The target is the Stress responsive A/B Barrel Domain protein from unclassified Candidatus Fermentibacteria.

Target sequence: MVRHVVMWKVRESGEPGAGPVNALRVKRALESLNGRIPGLKRLEVSVGRSSQPESSEIVLFSEFESMEALEGYREHPAHTAVLPIVRSVCSERRGVDYETD

Starting nanobody, numbered sequentially: EVQLVESGGGLVQPGGSLRLSCAASGRTLSRYDVAWFRQAPGQEREFVAGIDARFGEKLYADSVRGRFTNSRDNSKNTLYLQMNSLRAEDTAVYYCAAAPSNTNYDTFKPEKMDYWGQGTLVTVSS

Predicted complex (target, then binder):
Amino acid sequence: MVRHVVMWKVRESGEPGAGPVNALRVKRALESLNGRIPGLKRLEVSVGRSSQPESSEIVLFSEFESMEALEGYREHPAHTAVLPIVRSVCSERRGVDYETD
Amino acid sequence: EVQLVESGGGLVQPGGSLRLSCAASGRTLSRYDVAWFRQAPGQEREFVAGIDARFGEKLYADSVRGRFTNSRDNSKNTLYLQMNSLRAEDTAVYYCAAAPSNTNYDTFKPEKMDYWGQGTLVTVSS
């Protein structure tokens, strides 16, 4: 199994309440990939509760059958179609991929 | 001190295909965000396609998604743009661009690119 974990910061908008709404847009877009990507076992997106300056506000946790499945996900049309939504809502991205038994 | 040279432009009929190449020298592109931009006469330079260096994520402008495919060959230090189903509105000078990778998503804007090629002309007409 390969795990793909990504954290994002949400862009500051100036409008009260816009951040949580925009984070939900990202969550819905990414979770719509479940059942559509070969070798994707699960993908969940959660909105963080911390307001600390260094804290990430959105986390994706996903599991794939293999590294090949993860690489296929990166190229998959369904995934590339949701990236503009993610990039419009989020300002920064950090991530890690690792293997498990 | 990265130098970028585009090639592969030319005249093609609507519905046709072209493959653009961008050869890099001076430094390897593997640590750079790389992108294709285009500029039609009288218009601003617009983003076409990009590859983020950290994770290999590929991004496409809405107008080209499904028709264009970008790729990178690190062994040849070369970026490619495969353009299929070409339309008259794809006529432009196409530019290859690069910037050092970082965590910020705003990299694929013209003002964020450090290095540019001279451009290659693509003309789509019958």

All structures and binding effects here are computed rather than measured.

The first candidate pairs E57D in CDR2 with Y105Q in CDR3. The starting nanobody cannot be placed reliably, so the old residues' contacts are unknown. Carrying both substitutions, the binder is predicted to bind better, and it becomes the reference. D57 forms a salt bridge with target R93 and rests against L83, while Q105 hydrogen-bonds to target W8 and makes a backbone hydrogen bond with R87. Either could help anchor the binder.

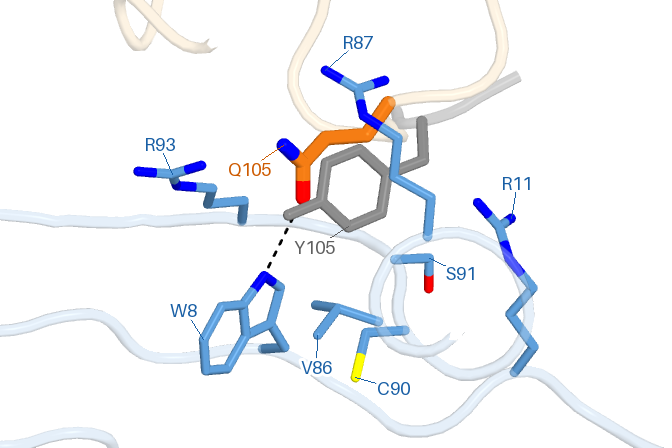
Y105Q, with the old side chain gray, the new one orange, and target residues including W8, R87 and R93 blue. These views use one predicted model apiece and draw its polar contacts as dashes; the text follows the consensus of the predictions, so the two can differ.

Next comes A53G/N102T/Q105Y. Binder A53 and N102 have no consistent contacts, while Q105 touches target W8, R87 and R93. In silico, this looks like a downgrade, and the reference stays. Y105 reaches target C90 and S91, but binder T103 loses its backbone pairing with target E92. That trade may be unfavorable, though no substitution is isolated.

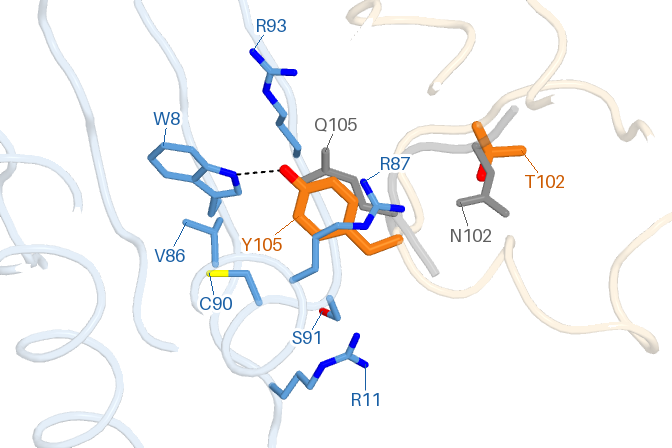
Q105Y/N102T near target W8, R87, S91 and R93.

F55K/Q105F/D106S changes Q105 again, along with F55, which lies against target R93, and D106, which grazes target R11 and R87. The combination sharply lowers predicted affinity. No reliable pose remains, perhaps because lysine brings positive charge toward R93 and phenylalanine cannot make glutamine's hydrogen bond to W8.

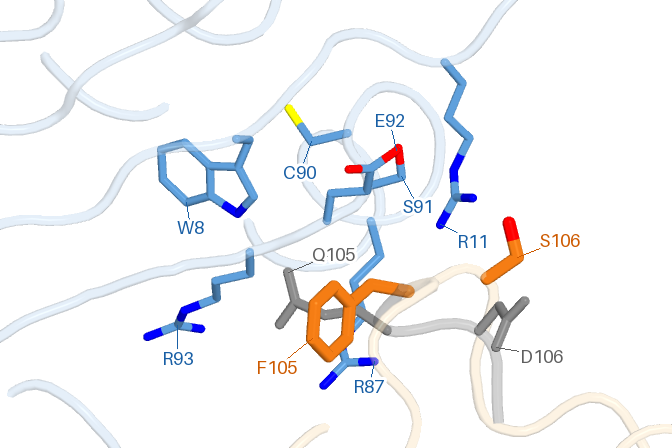
Q105F/D106S overlaid on the reference pose, near target W8, R11 and R87.

In G56A/K58A/D106E, K58 gives up a salt bridge with target E75, while G56 only brushes target R74 and D106 is similarly peripheral. The model expects binding to fall steeply and cannot settle on a placement. Alanine may be too small to cover E75, or the loop may need glycine's flexibility.

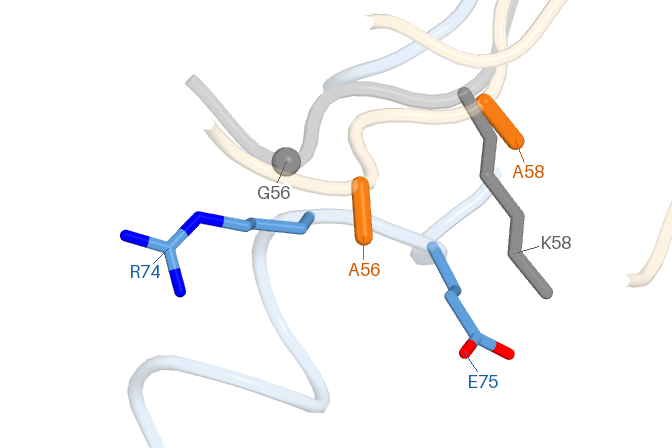
K58A/G56A overlaid on the reference pose, beside target R74 and E75.

F55L/K58L/Q105Y alters F55 beside target R93, K58 beside E75, and Q105 beside W8. With these changes, the binder is greatly improved in predicted binding and becomes the reference. L55 reaches target V6 and makes a backbone hydrogen bond with R74, L58 still covers target E75, and Y105 fills the site around target W8 and S91.

Target R93 also exchanges its salt bridge to binder D57 for bridges to D33 and D52. Since Q105Y appeared earlier in a losing candidate, its value seems to depend on context, and the leucines may allow a better seating around R93.

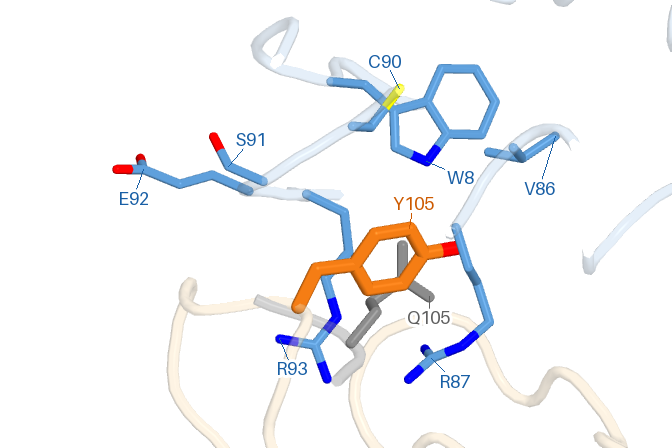
Q105Y among target W8, R87, C90, S91 and R93.

D52E/R54L/T103L changes three neighbors of target R93: D52 forms a salt bridge with it, R54 lies against it despite their like charges, and T103 pairs with its backbone. Checked computationally, this looks like a major downgrade, with no dependable pose. A longer acid could misalign the salt bridge, or leucine could disturb the backbone pairing.

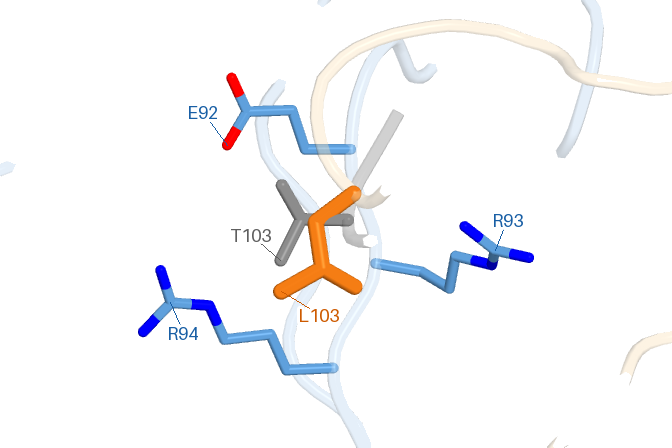
T103L overlaid on the reference pose, along target E92, R93 and R94.

G56S/L58D/F108Y replaces G56 at the edge of target R74, L58 against E75, and F108 against R87. Together they cut modelled affinity heavily, leaving the placement uncertain. One likely contributor is repulsion between the new aspartate and target E75.

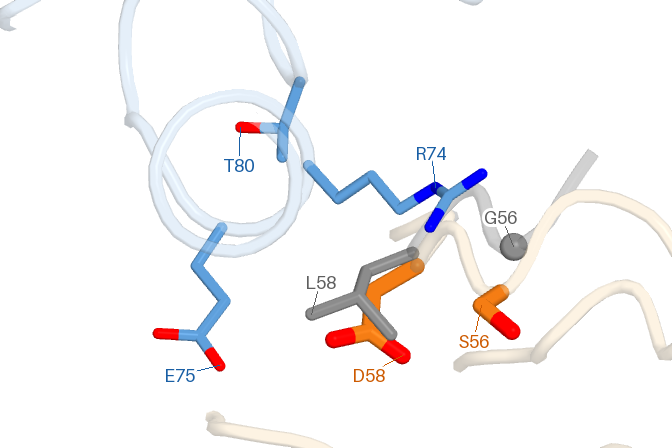
L58D/G56S overlaid on the reference pose, near target R74, E75 and T80.

R54Y/L55Q/G56E rewrites a CDR2 stretch where R54 meets target R93, L55 meets V6 and R93, and G56 skims R74. Binding is expected to drop a long way, and no clear pose emerges. Polar glutamine probably suits V6 less well than leucine does, and losing the glycine may add strain.

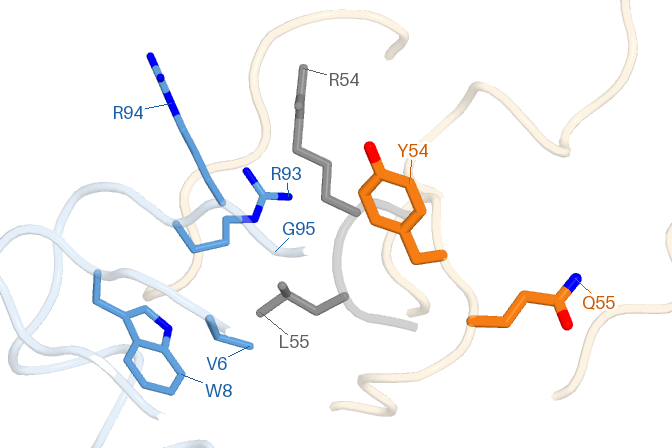
L55Q/R54Y overlaid on the reference pose, near target V6, W8 and R93.

A53G/R54L/S101A revisits R54 beside target R93, along with A53, which has no stable contact, and S101, which just reaches R93. Carrying this set, the binder has better computed binding and takes over as the reference. L54 keeps the contact with R93, G53 brushes it, and A101 has no steady partner.

Removing a positive charge beside an arginine is the simplest explanation, though the substitutions are not separated. R54L is evidently tolerable, which shifts suspicion for the earlier D52E/R54L/T103L result toward its companions.

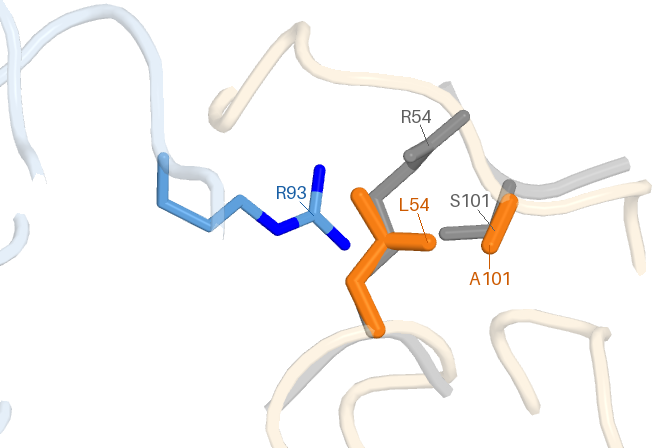
R54L/S101A around target R93.

In L54I/L55D/N104P, both leucines start against target R93, L55 also touches V6, and N104 makes a backbone hydrogen bond with R93. In silico, this looks like a large step down. The pose shifts, with I54 taking over V6, D55 moving to target L83, and binder L58 and L59 losing contacts. The loop may be rearranging to keep a charge out of a hydrophobic spot.

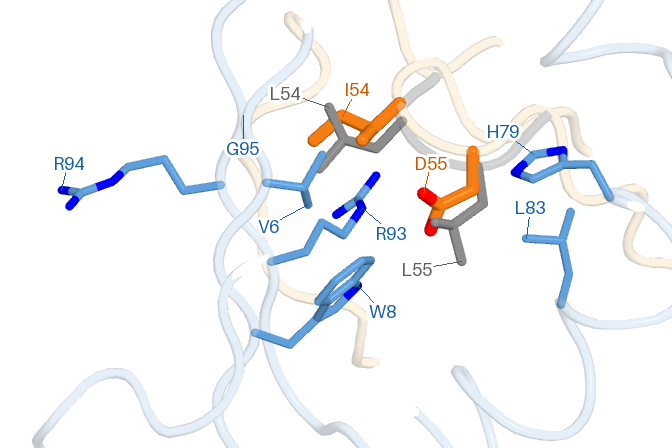
L55D/L54I near target V6, L83 and R93, with the reference overlaid on the candidate's pose.

L54R/L55F/D57E changes the same leucines, plus D57, which rests on target L83. The effect is much lower predicted affinity. R54 has no steady contact, and F55 lies along target R93 to G95, missing V6. E57 gains a salt bridge with R93 while binder D33 loses its own, so the new bridge apparently cannot repay what is given up.

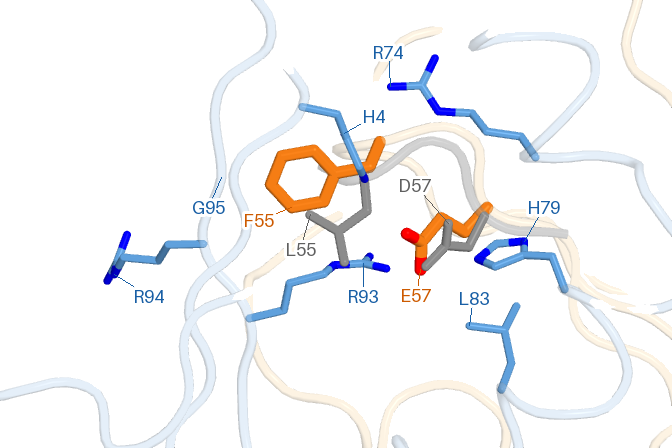
L55F/D57E near target R74, L83, R93 and G95.

D33I/T103M swaps the CDR1 aspartate that bridges to target R93 and the threonine that pairs with R93's backbone and touches R94. Here the model expects binding to fall sharply and finds no convincing pose. Isoleucine cannot balance the arginine's charge, a plausible cause, although methionine may contribute.

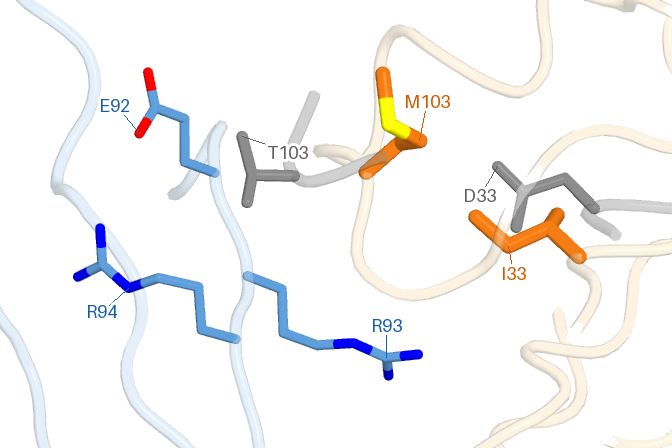
T103M/D33I beside target E92, R93 and R94.

L58Y/L59V/F108H involves L58 on target R74 and E75, L59 on L83 and R87, and F108 on R87. With this trio, the binder is badly impaired in predicted binding and lacks a trustworthy pose. The new shapes and polarity may fit poorly against these helical residues.

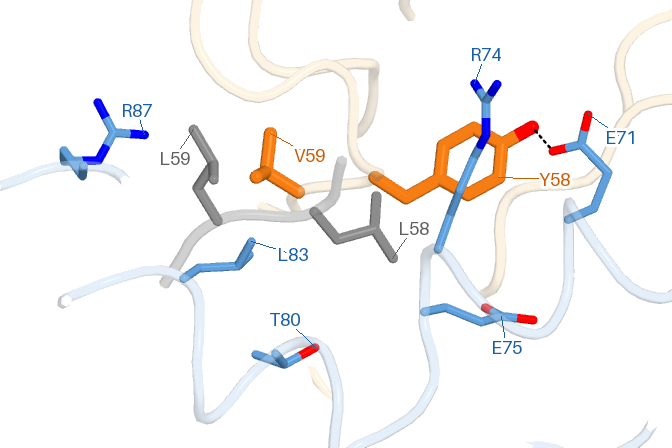
L58Y/L59V near target R74, E75, L83 and R87.

D57R/L59V/T107H changes D57 and L59, both against target L83, and T107, which grazes R93. The calculation makes this look like a severe downgrade, with no settled placement. An added arginine may be unwelcome on this arginine-rich surface, and valine may fall short of leucine's contacts.

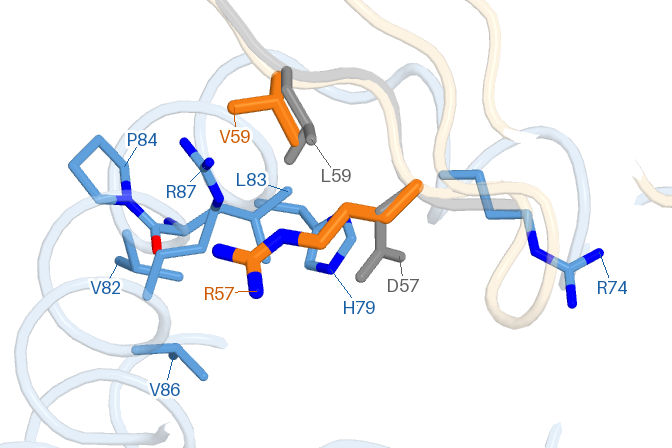
D57R/L59V overlaid on the reference pose, near target R74, L83 and R87.

D33I/L54F/Y105F alters two partners of target R93, D33 and L54, and the tyrosine that hydrogen-bonds to target W8. These substitutions greatly reduce computed affinity, and the pose is unresolved. Losing both the acid and the tyrosine hydroxyl could explain it, as could crowding by F54.

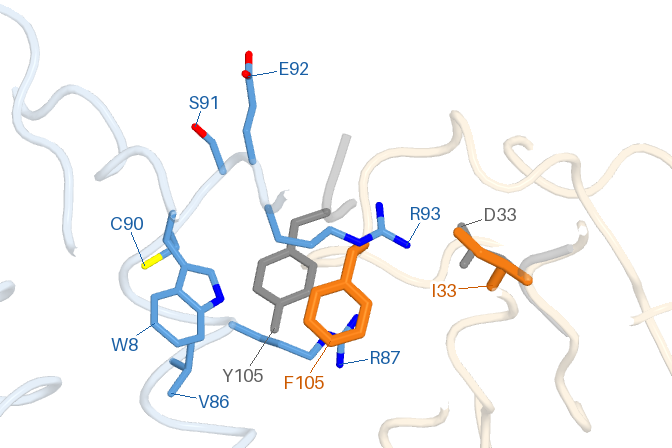
Y105F/D33I overlaid on the reference pose, near target W8, S91 and R93.

D52Y/L55F/N104M replaces D52, bridged to target R93, L55, against V6, and N104, which has a backbone hydrogen bond with R93. The model expects binding to fall substantially. Y52 only skims target R87, F55 again misses V6, and M104 lies against target E92. The lost salt bridge and hydrophobic contact probably outweigh anything gained.

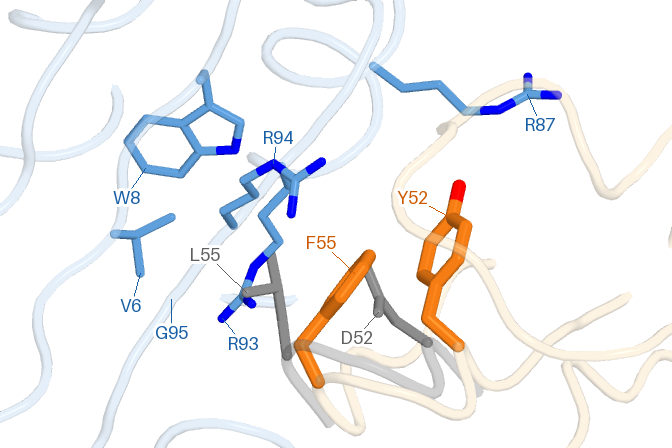
L55F/D52Y near target V6, R87 and R93.

The best design overall is the reference established by A53G/R54L/S101A. It differs from the start by A53G/R54L/F55L/E57D/K58L/S101A, has a confidently modelled interface, and is predicted to bind far better.

Final sequence: EVQLVESGGGLVQPGGSLRLSCAASGRTLSRYDVAWFRQAPGQEREFVAGIDGLLGDLLYADSVRGRFTNSRDNSKNTLYLQMNSLRAEDTAVYYCAAAPANTNYDTFKPEKMDYWGQGTLVTVSS

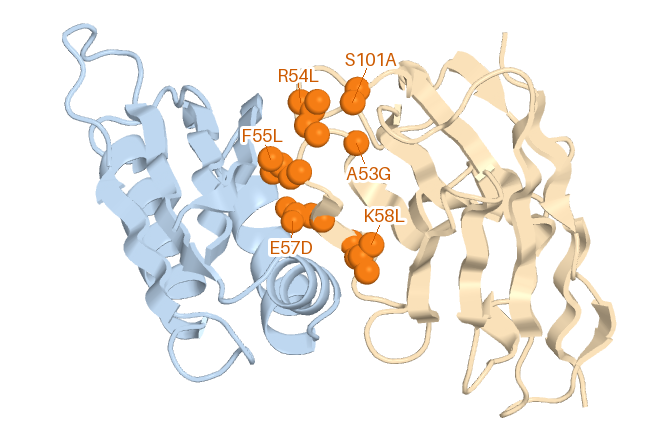
The final complex, with the target pale blue, the binder pale orange, and side chains that differ from the start as orange spheres.

The predictions favor a binder organized around target R93. Aspartates at binder positions 33 and 52 balance its charge, leucines at 54 and 55 lie against it, and CDR3 residues 102 to 104 add backbone hydrogen bonds. L55 also reaches target V6, which phenylalanine at that position does not.

Around this center, the favored design has a tyrosine at 105, offering a broad ring and a hydrogen bond to target W8, and an aspartate at 106 paired with target R11. Hydrophobic L58, L59 and F108 on the binder cover the target's helical residues R74, E75, L83 and R87.

The predictions disfavor replacing binder D33, D52 or G56, placing positive charge at 54 or 57, putting polar or aromatic side chains at 55, and setting an acid at 58 opposite target E75. Every candidate combines substitutions, so each of these preferences is an inference.